# Fitting a nanobody to an arsenate reductase

How does a binder grip a surface that mixes greasy side chains, exposed backbone and positive charge? Hydrophobic groups need close packing, while polar groups need partners to replace the water they give up. Our target, an arsenate reductase from a Rhodospirillaceae bacterium, poses both problems where a strand runs beside a helix.

Target sequence: MIYMYGLKNCDSCRKAIKWLSTESIPLMFHDFSTQGLDPKKLDGWLIKTDWNVLLNRRSMTWRKIQDLKKQDLNKARARDLMLAHFNLIKRPVFEIQKKVLIGATLDIFNMIEKLNRR

Starting nanobody: QVQLVESGGGLVQPGGSLRLSCAASGFTLNNAFVNWYRQVPGQGLEWVTSINLFGPKEYADSVKGRFTVSRDNPKSTVSLQMNSLKPEDTGVYYCMAWTVEDIDNDHWGQGTQVTVSS

Backbone model:
């Protein structure tokens, strides 16, 4: 089972959805804006990947956060920011066979394809 | 033209059951993400359940184990079986669908009223 977490209106998420459809791969898609973000799910990702990798510093949401709140970040502070503002989570986040993969790059798609064939 | 029509709502006592139906026309369900939302009095629109690309299903925690979503592709319908209903389930239930080919266009039904009351 492949789970994808993100936003329907995000270009990377759209790219992934279209690729999965072309490959006829079943997908469980979770949209943060309509279905919310479970703190336990985010905590699980933070165990399997570094918070620096997961944090999206390229979003408009990131640019709107006060500079003081962005200084001296650690895992706990980044977690609190991502729970308050799901746009700060890089998208898409894939869960496949207990692995967490982030992004819609060719390398990620190749890994999904290999794992899905097992 | 894509159309969605819900039916099956009504008044039921706590602990009772209802089966909602969403009849779709103008697209094939195998390329669609189909969702149920509800408008609960005093609260905003709440996601209830989804049938995702090529069949995987997901449920909100508040309805897991009580609600079952299913799809009948030959009849172009999606059904929501609601068991062990609670007063908190009262609201207007909407089906919504979108397709991989037309991601930007959400198609909504008119809604069907569910009232759970003694």
């Amino acid at each position: 089972m492949i789970y994808m977490y993100g936003l329907k209106n995000c270009d990377s998420c759209r790219k992934a959805i279209k690729w999965l459809s072309t490959e006829s791969i079943p997908l469980m898609f979770h949209d943060f804006s309509t279905q919310g973000l479970d703190p336990k799910k985010l905590d699980g990702w933070l165990i399997k990947t570094d918070w620096n990798v997961l944090l999206n510093r390229r979003s408009m949401t990131w640019r709107k956060i006060q500079d003081l709140k962005k200084q001296d970040l650690n895992k706990a502070r980044a977690r609190d920011l991502m729970l308050a503002h799901f746009n700060l989570i890089k998208r898409p986040v894939f869960e496949i066979q207990k692995k967490v993969l982030i992004g819609a790059t060719l390398d990620i798609f190749n890994m999904i394809e290999k794992l899905n064939r097992r | 033209q894509v159309q969605l029509v819900e039916s099956g709502g009504g008044l039921v006592q706590p602990g009772g059951s209802l089966r909602l139906s969403c009849a779709a026309s103008g697209f094939t369900l195998n390329n669609a993400f189909v969702n149920w939302y509800r408008q609960v009095p005093g609260q905003g629109l709440e996601w209830v359940t989804s049938i995702n690309l090529f069949g995987p299903k997901e449920y909100a925690d508040s309805v897991k184990g009580r609600f079952t979503v299913s799809r009948d592709n030959p009849k172009s319908t999606v059904s929501l079986q609601m068991n062990s209903l609670k007063p908190e389930d009262t609201g207007v239930y909407y089906c919504m669908a979108w397709t991989v080919e037309d991601i930007d266009n959400d198609h909504w039904g008119q809604g069907t009223q569910v009232t759970v009351s003694s």

Numbering is sequential along each chain rather than by an antibody scheme. The structures and binding effects, however believable, are all computed rather than measured. Every edit is to the nanobody, and each mutant is built on and compared with the reference, the best design so far.

## Asn35His + Asp106Asn

Asn35His + Asp106Asn is predicted to stabilize the complex, and becomes the reference. In CDR3, position 106 trades a salt bridge with target Lys8 for a hydrogen bond. Position 35, in CDR1, has no steady target contact before or after. We cannot credit either edit alone.

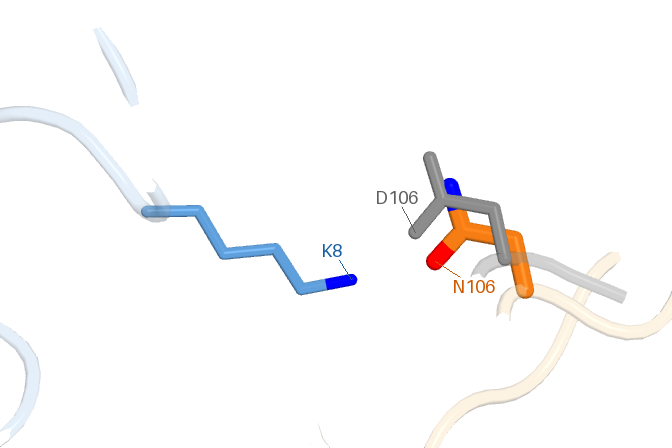
Asp106Asn beside Lys8, with the old side chain gray, the new one orange and target residues blue. Throughout, dashed lines are the polar contacts of just the one model drawn; the discussion ignores those that don't recur across predictions.

## Glu58Ile

Glu58Ile is predicted to destabilize the complex severely. This CDR2 glutamate rests on target Met28 and hydrogen-bonds to His30 and Gln35. Isoleucine cannot form those bonds, which may explain why no reliable pose emerges.

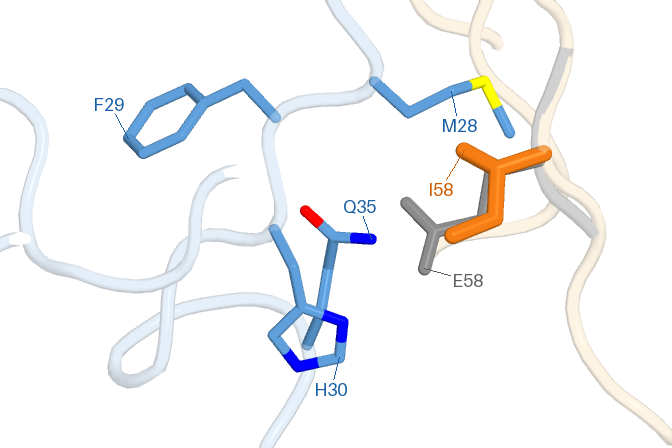
Glu58Ile near target Met28, Phe29, His30 and Gln35.

## Ile103Gln + Asn106Tyr

The pair Ile103Gln + Asn106Tyr is predicted to destabilize the complex. In CDR3, Gln103 keeps the backbone bond to target Lys8 and adds one to the Arg14 backbone, but stops packing against Lys8. Tyr106 lies against Lys8 and bonds to both it and Asn9. Extra hydrogen bonds evidently guarantee nothing.

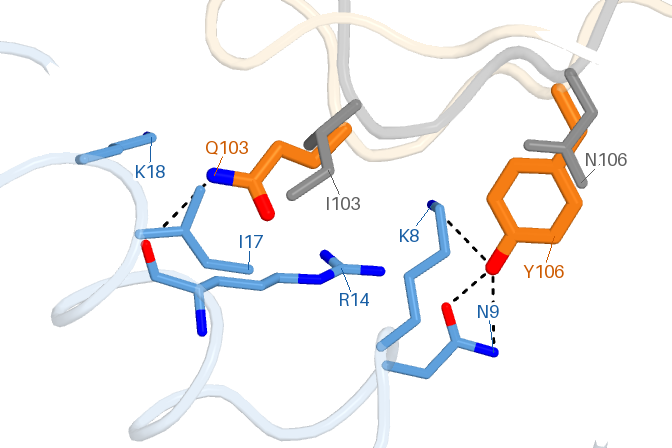
Ile103Gln + Asn106Tyr among target Lys8, Asn9, Arg14, Ile17 and Lys18.

## Leu53Glu + Glu58Leu

With Leu53Glu + Glu58Leu, the prediction is strong destabilization and an uncertain placement. In the reference, CDR2's Leu53 touches target Ser21 and Leu27, pairing backbones with the latter. The mutant puts charge at that partly greasy spot and removes Glu58's bonding group; either could be costly.

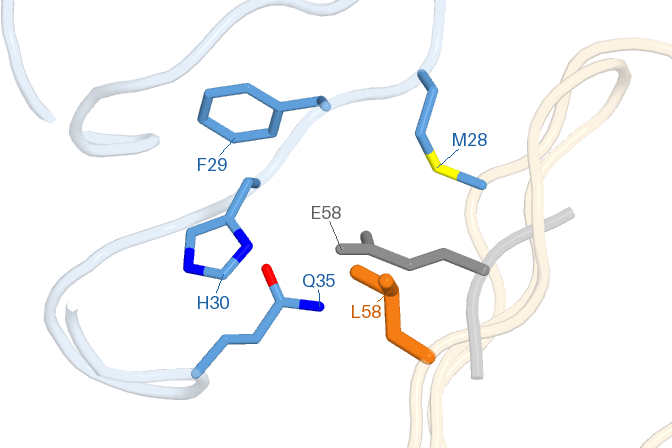
Glu58Leu near target Met28, Phe29, His30 and Gln35.

## Glu58Arg + Trp98Phe

Glu58Arg + Trp98Phe is also predicted to destabilize the complex greatly, leaving no trustworthy pose. It reverses the charge facing target His30 and Gln35 and shrinks the CDR3 ring that lies against Lys8 and Phe29. Their separate costs are unknown.

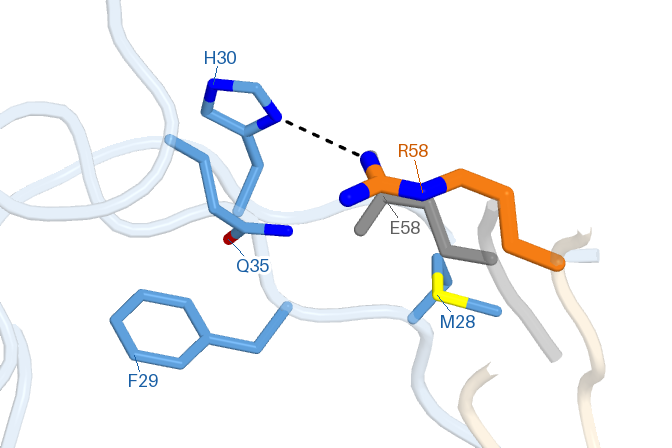
Glu58Arg near target Met28, Phe29, His30 and Gln35.

## Val100Leu

Val100Leu is predicted to destabilize the complex sharply. This CDR3 valine nestles against Ile17, Lys18 and Ser21 on the target helix. Leucine yields no dependable pose, perhaps because it is too long for the space.

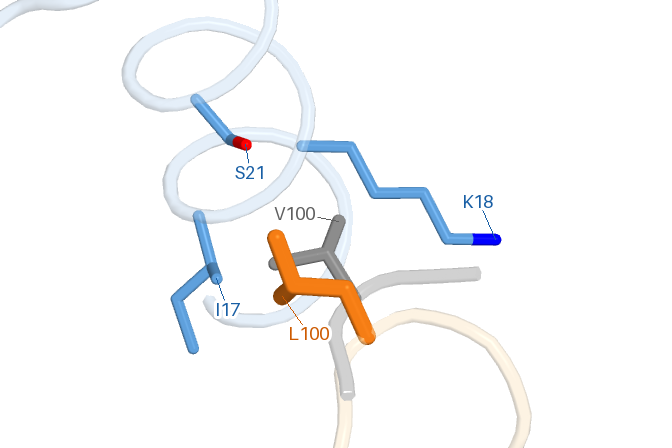
Val100Leu facing target Ile17, Lys18 and Ser21.

## Val100Ile

For Val100Ile, the predicted destabilization is again large, and the pose unresolved. Isoleucine keeps valine's branching and adds just one carbon, which suggests a tight size limit against the helix.

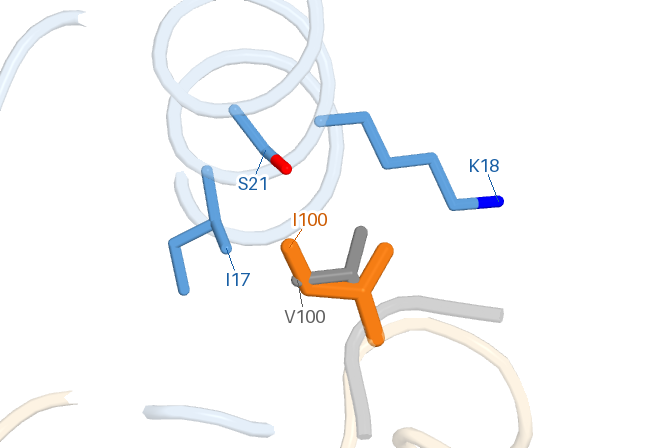
Val100Ile facing target Ile17, Lys18 and Ser21.

## Phe54Tyr

Phe54Tyr is predicted to destabilize the complex heavily. The CDR2 phenylalanine covers target Ser21, Ser24, Ile25 and Pro26, where the helix runs into a loop. With tyrosine, the binder cannot be placed reliably; in this arrangement, the hydroxyl may lack room.

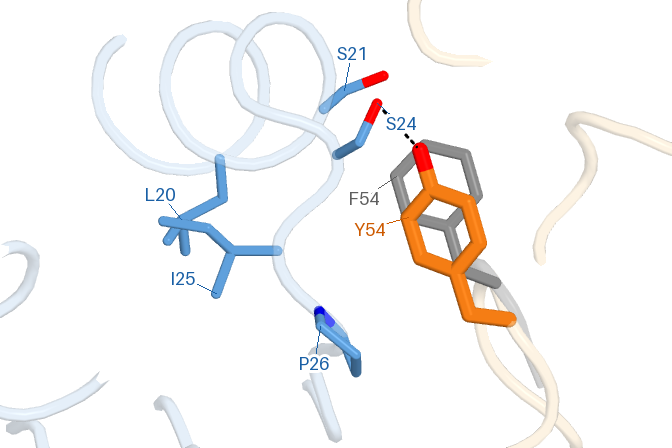
Phe54Tyr near target Leu20, Ser21, Ser24, Ile25 and Pro26.

## Phe54His

Phe54His is likewise predicted to destabilize the complex greatly. Of phenylalanine's target contacts, histidine retains only Pro26, although binder Ile103 now reaches target Ile17. The smaller, more polar ring seems to cover this patch poorly.

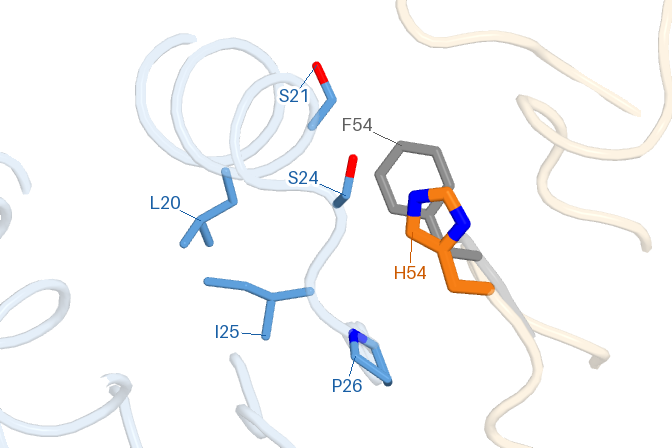
Phe54His near target Leu20, Ser21, Ser24, Ile25 and Pro26.

## Asn106Trp

Asn106Trp brings a large predicted destabilization, with no credible pose. An amide that hydrogen-bonds to target Lys8 gives way to a bulky ring, which may neither fit nor replace that bond.

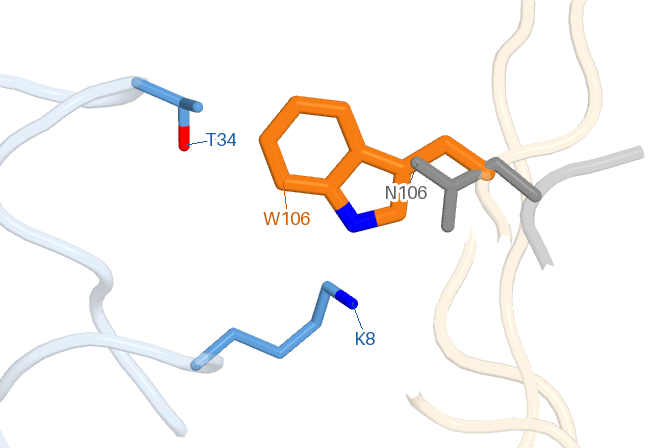
Asn106Trp with target Lys8 and Thr34.

## Lys57Met

Lys57Met is predicted to stabilize the complex, so the reference now carries it. Both side chains at this CDR2 position only graze target Met28, and the contacts do not explain the gain.

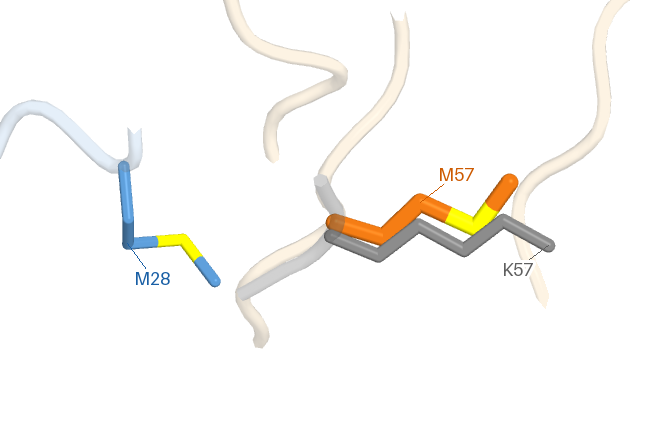
Lys57Met beside target Met28.

## Val100Ile with Met57 present

On the updated reference, Val100Ile is still predicted to destabilize the complex severely. Valine's fit against target Ile17, Lys18 and Ser21 again gives way to an uncertain pose, supporting a size limit.

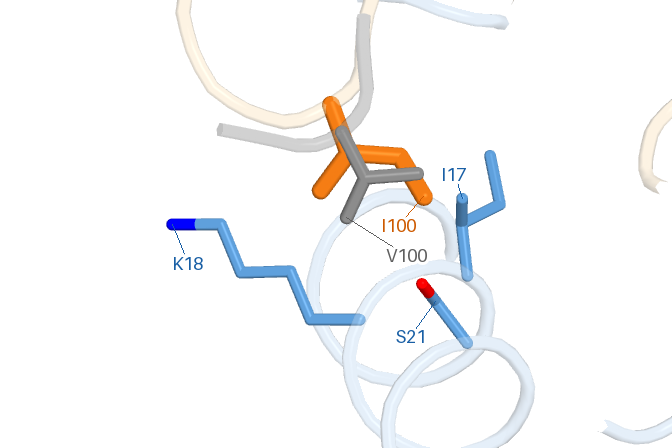
Val100Ile against target Ile17, Lys18 and Ser21.

## Phe54Gly + Ile103Val

Together, Phe54Gly + Ile103Val are predicted to destabilize the complex drastically, and no clear binding mode remains. One edit removes the ring over target Ser21, Ser24, Ile25 and Pro26; the other shortens the side chain against Lys8 and Arg14. Lost packing is plausible at either site.

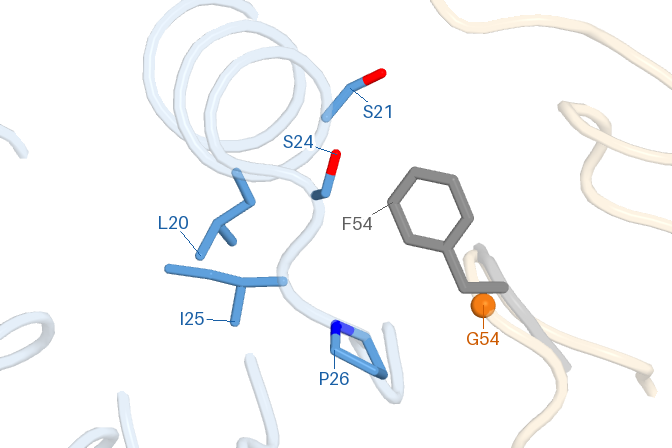
Phe54Gly near target Leu20, Ser21, Ser24, Ile25 and Pro26.

## Asn52Gly

Asn52Gly is predicted to stabilize the complex and is carried into the reference. The CDR2 asparagine packs against target Met28 and bonds to the Phe29 backbone, whereas glycine merely brushes Leu27 and Met28.

The surroundings shift, however. Binder Phe33 moves from target Ile17 to Met28, and framework Tyr37 gains packing and a hydrogen bond with target Thr34. Binder Phe54 releases target Ser21 and Ile25. Removing the side chain probably lets the nanobody settle into a better overall fit.

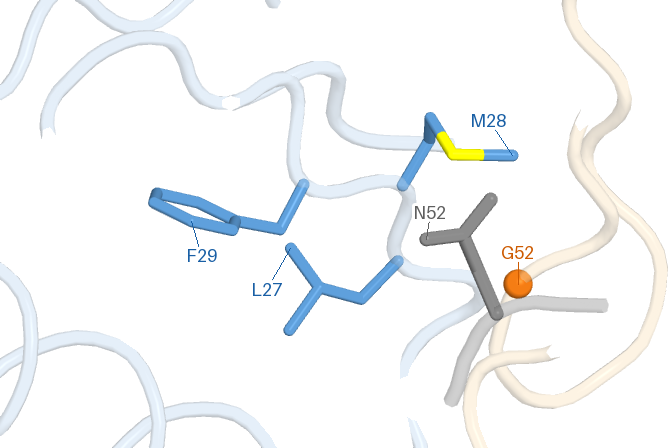
Asn52Gly beside target Leu27, Met28 and Phe29.

## Phe33Leu

Phe33Leu is predicted to destabilize the complex substantially. The CDR1 ring spans target Leu27, Met28 and Phe29, but leucine reaches only Phe29, and binder Val100 loses target Lys18. This stretch of strand appears to need a broad hydrophobic face.

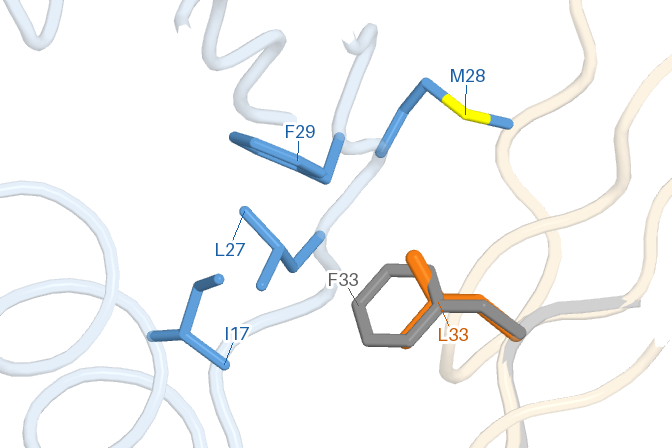
Phe33Leu near target Ile17, Leu27, Met28 and Phe29.

## Gly52Asp

For Gly52Asp, we see a large predicted destabilization. Aspartate restores a bond to the target's Phe29 backbone, but binder Phe33 and Ser50 lose their packing on Met28, and Ser50 loses its bond to Gln35. As with asparagine, the local bond seems worth less than the fit glycine allows.

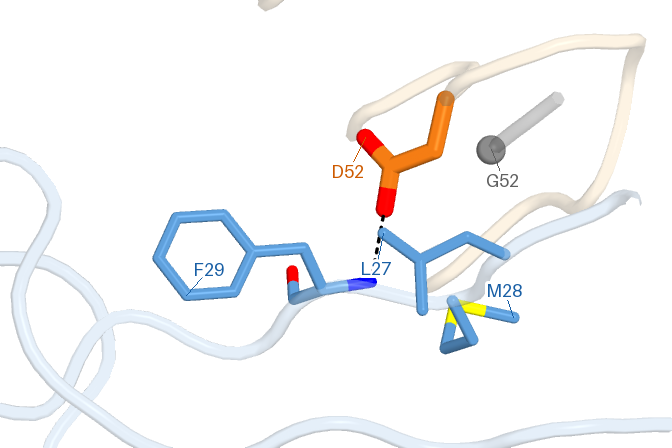
Gly52Asp beside target Leu27, Met28 and Phe29.

## Phe54Tyr with Gly52 present

This time, Phe54Tyr is predicted to leave stability about unchanged, and the reference keeps phenylalanine. Both rings touch target Ser24 and Pro26, though binder Tyr37 loses its packing on Thr34 and Ser50 its bond to Gln35. With position 54 now away from target Ser21 and Ile25, the hydroxyl may have room. An edit's effect can depend on its background.

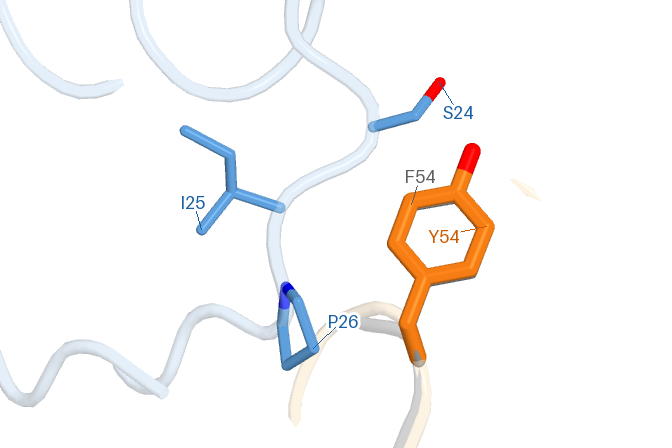
Phe54Tyr near target Ser24, Ile25 and Pro26.

## Val34Thr + Pro56Gly

Val34Thr + Pro56Gly is predicted to destabilize the complex. CDR1 position 34 makes no lasting target contact either way. In CDR2, Pro56 sits against target Met1, Pro26, Leu27 and Met28, while glycine only skims the methionines. Lost packing and a looser loop are plausible causes, but Thr34 may also contribute.

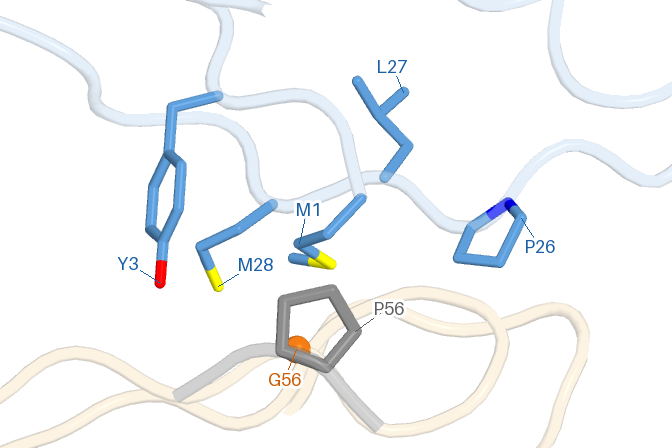
Pro56Gly among target Met1, Tyr3, Pro26, Leu27 and Met28.

## Trp98Glu

Trp98Glu is predicted to destabilize the complex strongly. Tryptophan packs against target Lys8, Ile17 and Phe29; glutamate offers only a salt bridge to Lys8. Binder Phe33 picks up Ile17, but Tyr37 leaves target Thr34 and Glu58 stops packing on Met28. An ion pair appears a poor substitute for the ring.

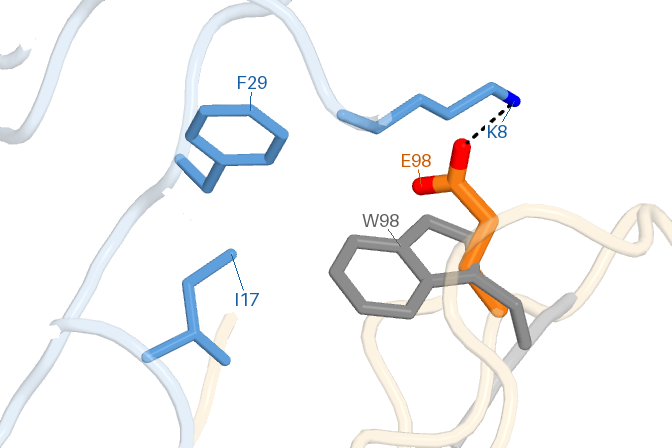
Trp98Glu near target Lys8, Ile17 and Phe29.

## What this target wants

The best design carries Asn35His + Asn52Gly + Lys57Met + Asp106Asn. It is predicted to form a far more stable complex than the starting nanobody, with a confidently modelled interface.

Final sequence: QVQLVESGGGLVQPGGSLRLSCAASGFTLNNAFVHWYRQVPGQGLEWVTSIGLFGPMEYADSVKGRFTVSRDNPKSTVSLQMNSLKPEDTGVYYCMAWTVEDIDNNHWGQGTQVTVSS

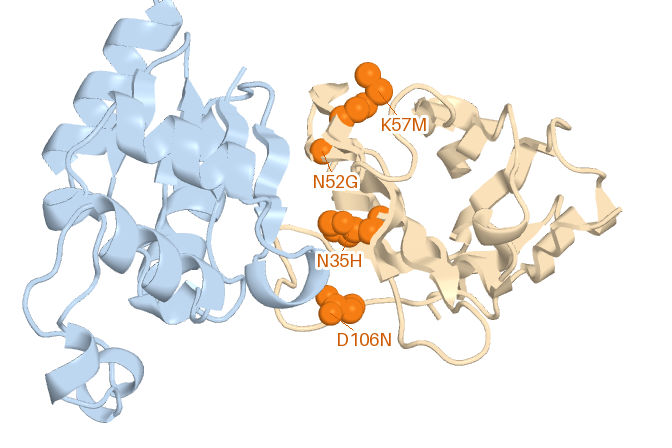
The whole final complex, with the target pale blue, the binder pale orange and side chains that differ from the start as orange spheres.

The predictions favor broad aromatic side chains at binder Phe33 and Trp98, covering the target's Leu27 to Phe29 strand and Ile17. Against the helix, they favor the compact Val100. In CDR2, they favor glycine at 52, methionine at 57, and a large ring at 54 beside target Pro26, with tyrosine tolerated only in the Gly52 background. Leu53, Pro56 and Ile103 look worth keeping, although they were edited only in pairs.

Polar contacts frame this core. Binder Glu58 bonds to target His30 and Gln35, Tyr37 to Thr34, and Asn106 to Lys8, while the unedited Asp104 forms a salt bridge with Arg14. The backbones of binder Leu53, Met57 and Ile103 bond to target Leu27, Tyr3 and Lys8, respectively.

The predictions argue against enlarging Val100, shrinking the aromatic rings, making position 58 hydrophobic, putting tryptophan at 106, or placing an acid at 52 or 98. On this surface, they favor preserving the overall fit over gaining an isolated hydrogen bond or salt bridge.